# Residue replacements in a nanobody designed against a Rosoideae LEA-2 protein

The target is a late embryogenesis abundant protein from Rosoideae that contains a LEA-2 subgroup domain; the sequence used may represent a single domain. Its site spans strands and loops, combining tryptophan, methionine and other nonpolar side chains with lysine and arginine.

Target sequence: MTVFGLTVMKVKTPKAKWGEINVQSLTSVPATPSFDTKFTTQIRIKNTNWGPFKFDAGTATFQYQGAAIGQVAIPKSKAGMRSTKKIDVEVSLNTNALTSSTSLGSDLSSGVLTVTSQVQLKGKVELMLIMKKNKNASMDCTVAFDLSAKNVKSLECK

Starting nanobody (VHH, 121 residues): QVQLQESGGGVVGPGGSLRLACAFSGRISSILLLAWFRQTPGEERDFVAAIGMSGDLTSYGDFVEGRFTITRDNAKNTVNLQMNFLKPEDTADYYCAALTVDEDGEEYDYWGQGTQVTVSS

This is the structural model for those sequences.
């Protein structure tokens, strides 16, 4: 219950973020108003522990001004010790349920639409079969879409 | 405070075997575990195998599927990776690593320079 025990007890929280976002399609109609996009990206889970981070299936969510506009499933998986796990996903977002939003039309007319995204992946870090610690890998990202270029203007993750 | 040097890489045909060795020196008493990792260009580093200070505690990456064995020779201060039934997808740079801790409880990672393994069809 020595120096080894103290070192093993210093389990670090794995970190998650989106990788590069590659827009497949994007339609913006300010008059309706409506916004519809499909893109591919990776969720990247960085594990700096000396043991795997095994996590349950989860859901990443996307919002416009706090209102849901889409989600994507993240499969049950693991990030190996001292490595980053990359999982490819396809994401579809639309504002069909938000057509009554008072600000959507003006934001679409401005040429940039900003969305937020979060995930919480619940799992365990397993250290050399000695112990397991519950850990959550979480992500909070902000994506700004360039509506005329039909591309991502910026991606910032906390 | 810990130095690691890999050897034993080379070229082998599918189904063949190689034995990698990693000589470790310096503050050996600070080592908690020794490990092998591998990396191919453009990909994330993969965990291969780890062995604890006692030599009784081992762990393997899922892709190993019983084909590799990690051992430690305390008399020679080496950690070895016996690789059997090699496949083309095992082609990579293989790295030895050590997790250490000092008297104050601070963790340090040490890494070797790597040794290339090529499994040609």
């Amino acid at each position: 219950m020595t120096v080894f025990g103290l070192t093993v007890m210093k389990v670090k929280t794995p970190k998650a973020k989106w990788g590069e976002i590659n827009v497949q399609s994007l339609t913006s109609v300010p008059a309706t108003p409506s916004f519809d996009t499909k893109f591919t990206t990776q969720i990247r889970i960085k594990n700096t522990n000396w043991g795997p981070f095994k996590f349950d299936a989860g859901t990443a969510t996307f919002q416009y001004q706090g209102a849901a506009i889409g989600q994507v499933a993240i499969p049950k998986s693991k990030a190996g010790m001292r490595s980053t796990k990359k999982i490819d996903v396809e994401v579809s977002l639309n504002t069909n349920a938000l057509t009554s939003s008072t600000s959507l039309g003006s934001d679409l007319s401005s040429g940039v639409l900003t969305v937020t995204s979060q995930v919480q992946l619940k799992g365990k870090v397993e250290l050399m079969l000695i112990m397991k610690k519950n850990k959550n890998a979480s992500m909070d990202c902000t994506v700004a879409f360039d509506l005329s270029a039909k591309n991502v203007k910026s991606l910032e993750c906390k | 405070q810990v130095q690691l040097q890999e050897s034993g890489g080379g070229v082998v045909g599918p189904g063949g075997s190689l034995r990698l060795a990693c000589a470790f020196s310096g503050r050996i008493s600070s080592i908690l575990l020794l490990a092998w990792f591998r990396q191919t260009p453009g990909e994330e580093r993969d965990f291969v195998a780890a062995i604890g200070m006692s030599g009784d505690l081992t762990s393997y990456g899922d892709f190993v599927e019983g084909r590799f064995t990690i051992t430690r020779d305390n008399a020679k201060n080496t950690v070895n990776l016996q690789m059997n039934f090699l496949k083309p997808e095992d082609t990579a740079d293989y790295y030895c690593a050590a997790l250490t801790v000092d008297e104050d409880g601070e963790e340090y990672d040490y890494w070797g320079q790597g040794t290339q393994v090529t499994v040609s069809s």

Numbering is sequential along each chain and follows no antibody scheme. All structures and outcomes described here are computed predictions, with no experimental test behind them.

In the starting model, target Trp50 is contacted by binder Leu33 in CDR1, Phe37 in the framework, and Leu99 and Asp109 in CDR3. Binder Asp62, Glu107 and Asp109 form salt bridges with target Lys78, Lys12 and Arg82, respectively. Each candidate is made from, and compared with, the best design so far, termed the parent sequence. Replacements are carried forward only where stated.

(1) Under L32S+L99A, interaction with the target is predicted to be disfavoured. In the parent sequence, CDR1 Leu32 rests against target Phe4 and CDR3 Leu99 against target Trp50. The candidate cannot be placed reliably. Loss of nonpolar surface is a plausible cause, but the two replacements cannot be judged separately.

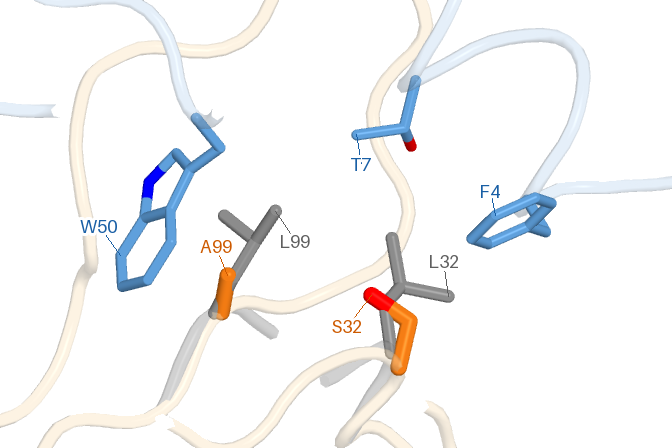
L32S+L99A laid onto the parent pose near target Phe4, Thr7 and Trp50, with old side chains gray, new ones orange and target residues blue. These views use one predicted model apiece and draw its polar contacts as dashes; the text goes by what most predictions agree on, which may be fewer bonds.

(2) Predicted binding of the L33Y candidate is essentially unchanged. Binder Leu33 lies against target Trp50 and Met128. Tyrosine might supply comparable nonpolar surface, although the modelled complex is too uncertain to establish its contacts.

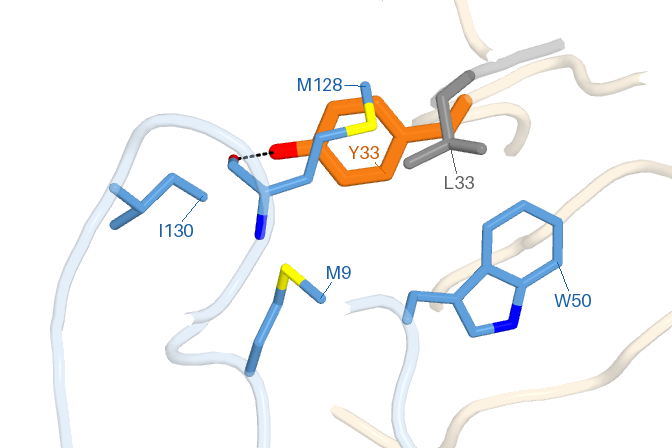
L33Y with target Met9, Trp50, Met128 and Ile130.

(3) The L99M candidate roughly matches the parent sequence in computed standing. Methionine keeps the leucine's contact with target Trp50 and also reaches Met9, so extra reach from a flexible side chain appears to bring little here.

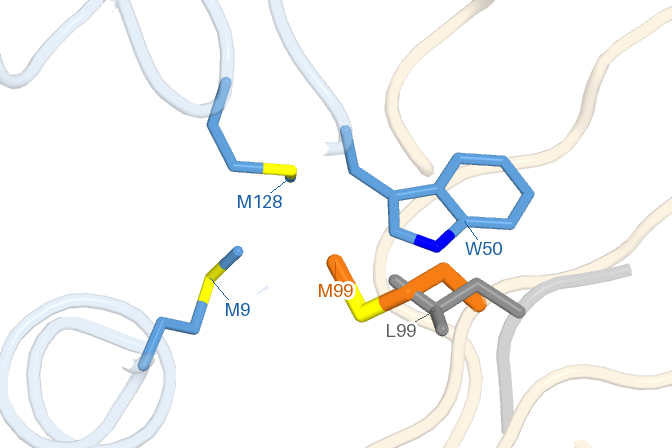
L99M with target Met9, Trp50 and Met128.

(4) With L57I, binding is expected to stay about level. CDR2 Leu57 packs against target Met128, whereas isoleucine only grazes Met128 and Ile130. Tolerance of this looser contact suggests that the position contributes little.

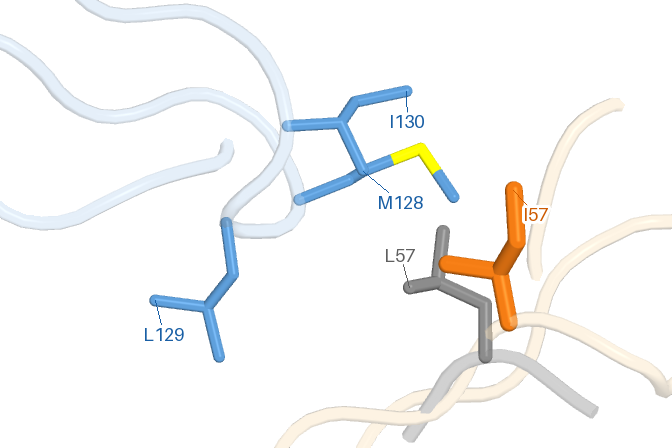
L57I with target Met128, Leu129 and Ile130.

(5) Under L99P, interaction is predicted to be strongly favoured. Proline retains the contact with target Trp50. Elsewhere, binder Leu32 gains packing with target Met9 and binder Ala97 with Trp50, while binder Glu107 gains a hydrogen bond to the backbone of target Lys10. Proline restricts backbone rotation and may hold CDR3 in a shape that suits the site. This candidate becomes the parent sequence.

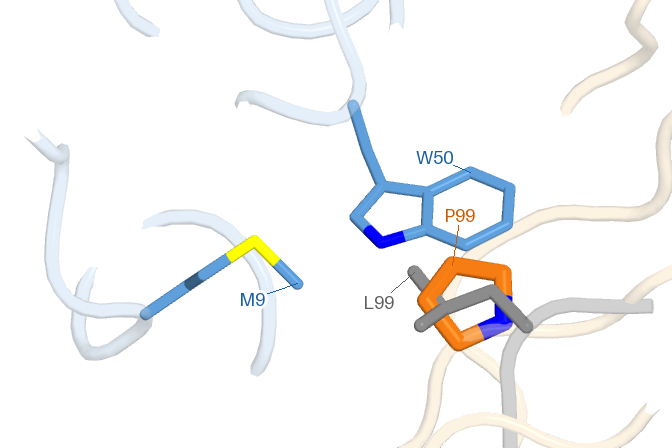
L99P with target Met9 and Trp50.

(6) In modelled binding, the L33E candidate is severely impaired. No dependable arrangement of the complex emerges. The replacement puts a carboxylate where leucine meets target Trp50 and Met128, and burying a charge against these nonpolar groups is probably costly.

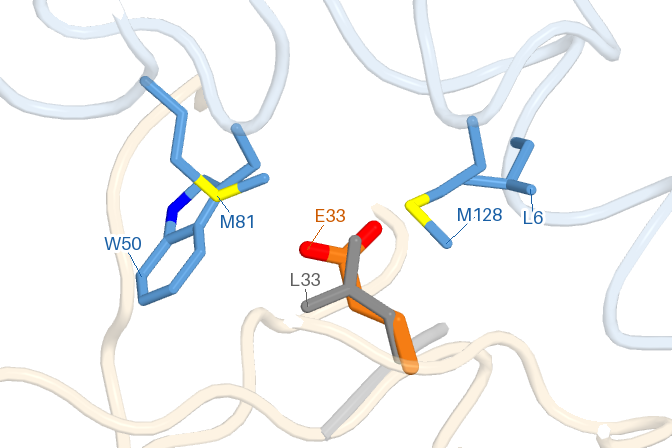
L33E laid onto the parent pose, with target Leu6, Trp50, Met81 and Met128.

(7) The A97G candidate is computed to perform about as well as the parent sequence. Removing this CDR3 methyl group leaves only a marginal contact with target Trp50, which suggests that the alanine's packing is dispensable.

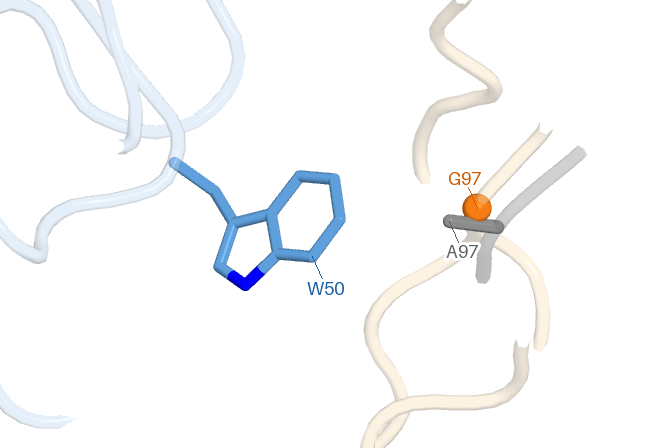
A97G with target Trp50.

(8) With L33A, binding is expected to decrease sharply. Alanine still contacts target Met128 but no longer reaches Trp50, and binder Trp111 also loses its contact with that tryptophan. Taken with the tyrosine and glutamate results, this implies that position 33 needs a sizeable, uncharged side chain.

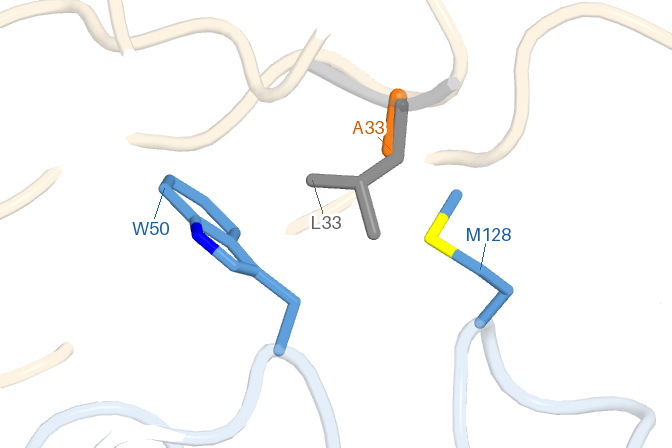
L33A with target Trp50 and Met128.

(9) Under P99I, interaction is predicted to be strongly disfavoured. Binder Pro99 sits against target Trp50, whereas the isoleucine candidate has no trustworthy placement. Since leucine, methionine and isoleucine are all nonpolar, proline's advantage more likely lies in its ring geometry than in hydrophobicity.

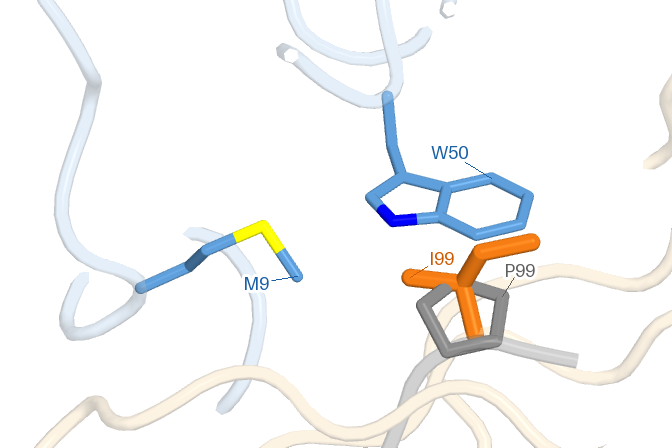
P99I laid onto the parent pose, with target Met9 and Trp50.

(10) Predicted binding of the D109Y candidate is greatly impaired. Binder Asp109 both packs against and hydrogen-bonds to target Trp50, and pairs with target Arg82. Tyrosine removes the charge and adds bulk, probably disrupting this arrangement, although its own contacts remain unresolved.

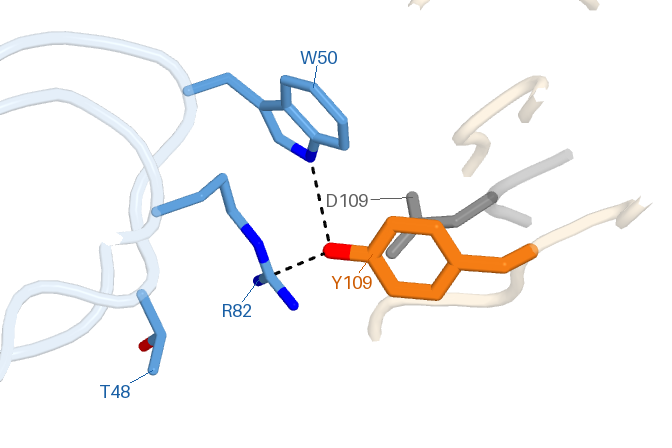
D109Y with target Thr48, Trp50 and Arg82.

(11) The G52F+T58V candidate approximately matches the parent sequence in the predictions. Neither CDR2 position has a persistent target contact beforehand. Phe52 now reaches target Leu6 and Met128, while Val58 stays unengaged. Losses elsewhere may offset this gain: binder Leu33 leaves target Met128, binder Trp111 leaves target Trp50, and binder Glu107 loses its salt bridge to target Lys12.

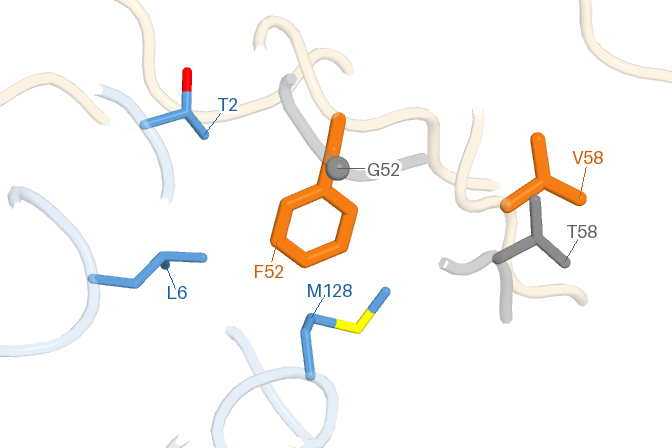
G52F+T58V with target Thr2, Leu6 and Met128.

(12) With T100F, binding is expected to increase. Neither threonine nor phenylalanine at this CDR3 position engages the target consistently, and binder Leu32 and Trp111 lose their packing with target Met9 and Trp50, respectively. The contacts do not explain the improvement. The replacement is carried forward.

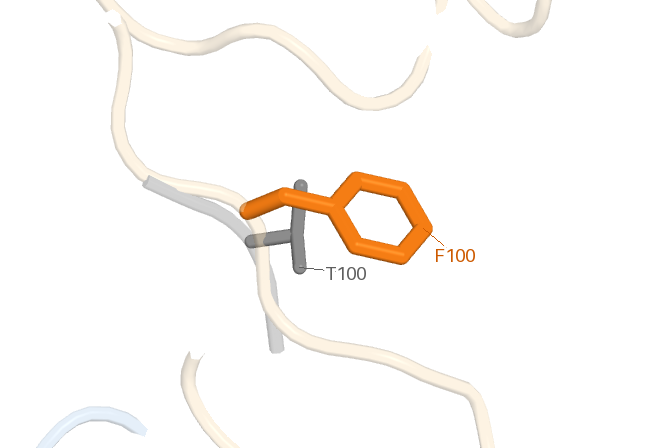
T100F, with no target residue near enough to be drawn.

(13) Under P99H+D102P, interaction is predicted to be heavily disfavoured. In the parent sequence, Pro99 contacts target Trp50 and Met128, while Asp102, also in CDR3, only brushes target Phe4. The candidate's position on the target is uncertain. Losing Pro99 would fit the P99I result, but the new proline could also distort the loop.

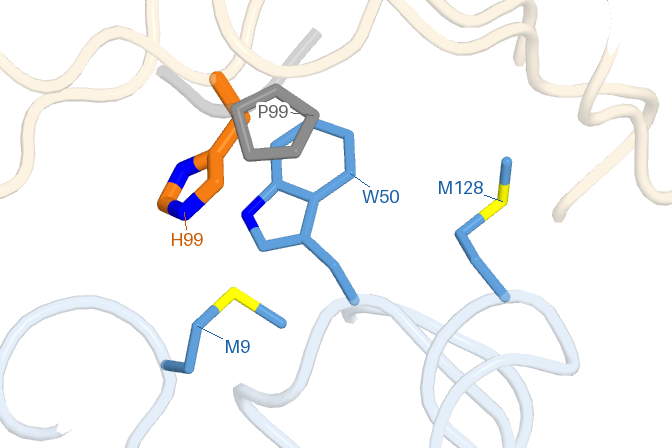
The P99H replacement with target Met9, Trp50 and Met128.

(14) In modelled binding, the G52R candidate is improved. Binder Gly52 scarcely reaches target Leu129, whereas arginine lies against Leu129 and Ile130 and hydrogen-bonds to the Met128 backbone. Its aliphatic stem and polar tip plausibly suit nonpolar side chains beside an accessible backbone. Binder Leu32, Phe47 and Glu103 gain contacts with target Val3, Gly80 and Phe4, respectively, although Phe47 loses a backbone hydrogen bond to target Ser83. Arg52 enters the parent sequence.

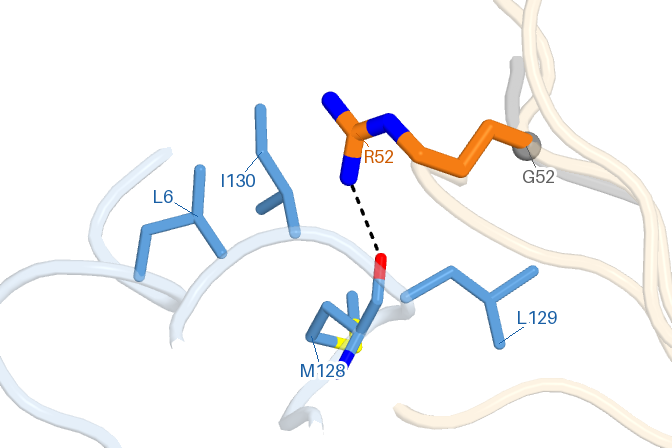
G52R with target Leu6, Met128, Leu129 and Ile130.

(15) The A50G+S59E candidate is computed to outperform the parent sequence. In CDR2, Glu59 keeps the serine's contact with target Leu129, adds Pro52 and forms a salt bridge with Lys78. Binder Gly50 gives up the alanine's packing with target Met81 and merely skims Leu129. The hydrogen bond from binder Phe47 to target Ser83 returns, while binder Leu32, Val101 and Glu103 lose contact with target Val3, Gly5 and Phe4, respectively. The new charge pair may help, but neither replacement is examined alone. Both are carried forward.

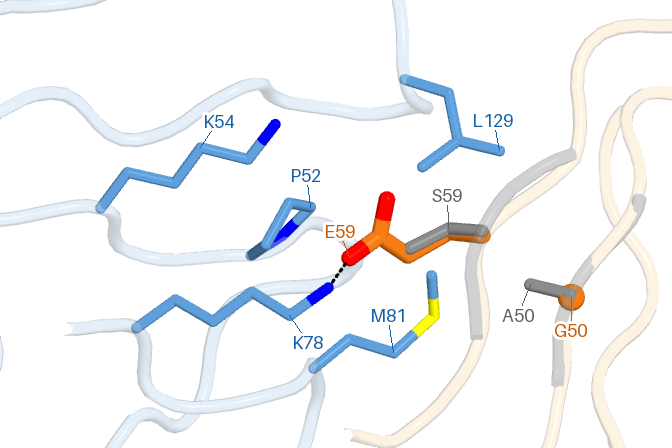
A50G+S59E with target Pro52, Lys54, Lys78, Met81 and Leu129.

(16) With D104R, binding is expected to remain about level. Neither side chain makes a lasting target contact from this CDR3 position, which may be why charge reversal is tolerated.

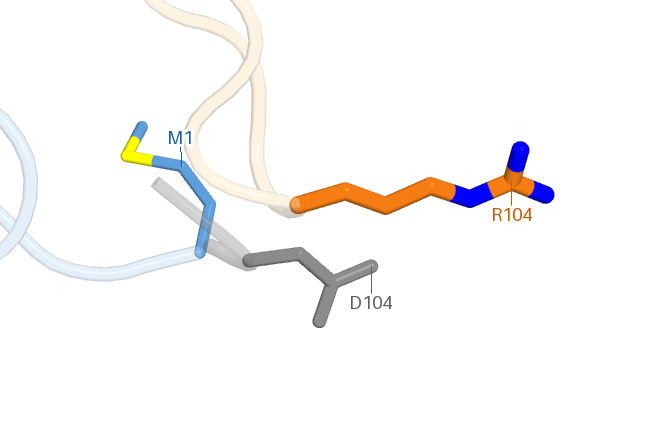
D104R with target Met1.

(17) Under L32F+D109T, interaction is predicted to be strongly disfavoured. Binder Phe32 has only glancing contact with target Met128, where leucine packs. Binder Thr109 stays against target Trp50 but lacks the aspartate's hydrogen bond and its salt bridge to Arg82, and binder Phe37 parts from target Met81. The missing polar interactions are a likely cause, consistent with D109Y, although L32F may contribute.

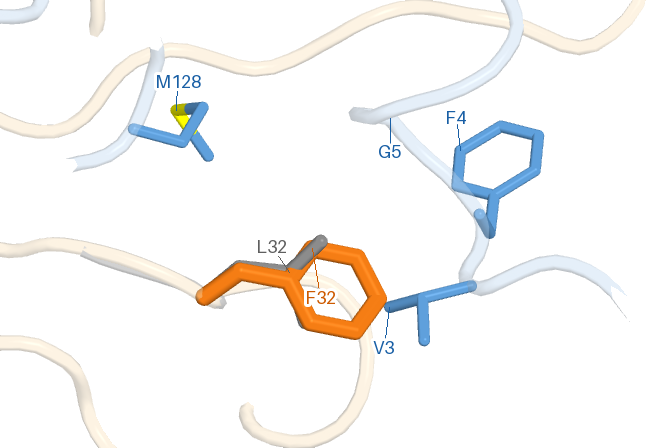
The L32F replacement with target Val3, Phe4, Gly5 and Met128.

(18) Predicted binding of the R52E candidate is severely impaired. Glutamate loses the arginine's contact with target Ile130, yet packs against Met128 and Leu129 and hydrogen-bonds to their backbone, and binder Ala97 gains packing with target Trp50. These contacts do not account for so large a decline; the cost of desolvating a carboxylate beside nonpolar residues is one possibility.

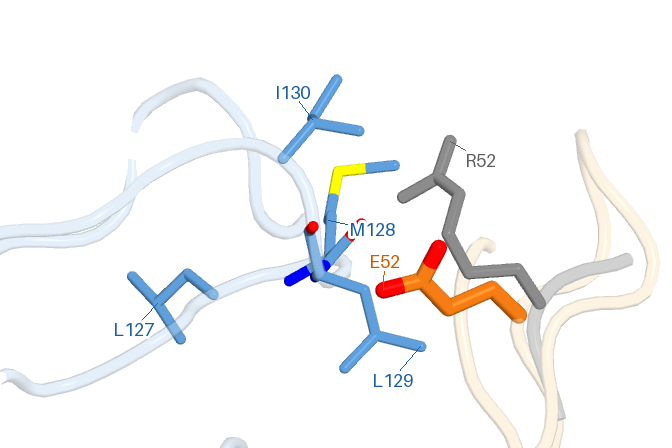
R52E with target Leu127, Met128, Leu129 and Ile130.

The best design overall is candidate 15, which carries A50G+G52R+S59E+L99P+T100F. It is predicted to bind far better than the starting nanobody, and its interface is modelled with confidence.

Final sequence: QVQLQESGGGVVGPGGSLRLACAFSGRISSILLLAWFRQTPGEERDFVAGIRMSGDLTEYGDFVEGRFTITRDNAKNTVNLQMNFLKPEDTADYYCAAPFVDEDGEEYDYWGQGTQVTVSS

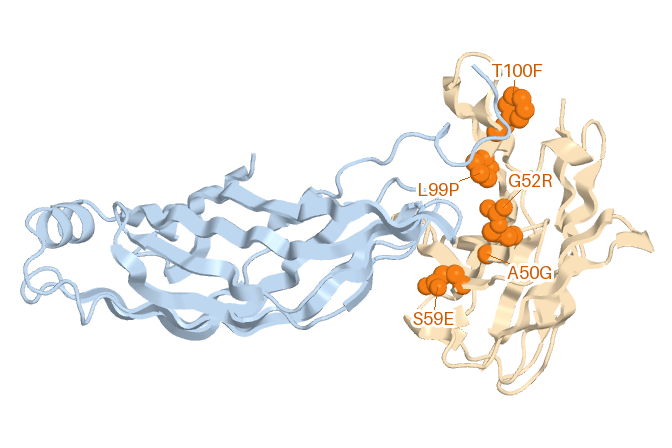
The final complex, with the target pale blue, the binder pale orange and side chains that differ from the start as orange spheres.

The predictions favour a binder that covers target Trp50, Met81, Met128 and Leu129 with nonpolar groups, supplied here by Leu33, Pro99 and the unvaried framework residues Phe37 and Phe47. Position 33 appears to need uncharged bulk, and position 99 the constrained ring of proline. Around this patch, acidic binder residues meet basic target residues: Asp109 with Arg82, Glu107 with Lys12, Asp62 with Lys78 and Lys85, and Glu59, introduced together with Gly50, with Lys78. Arginine is preferred at binder position 52, where it combines packing with a hydrogen bond to the target backbone, and Phe100 is favoured for reasons the contacts do not reveal. The predictions argue against alanine at position 33, glutamate at 33 or 52, and giving up either Pro99 or Asp109.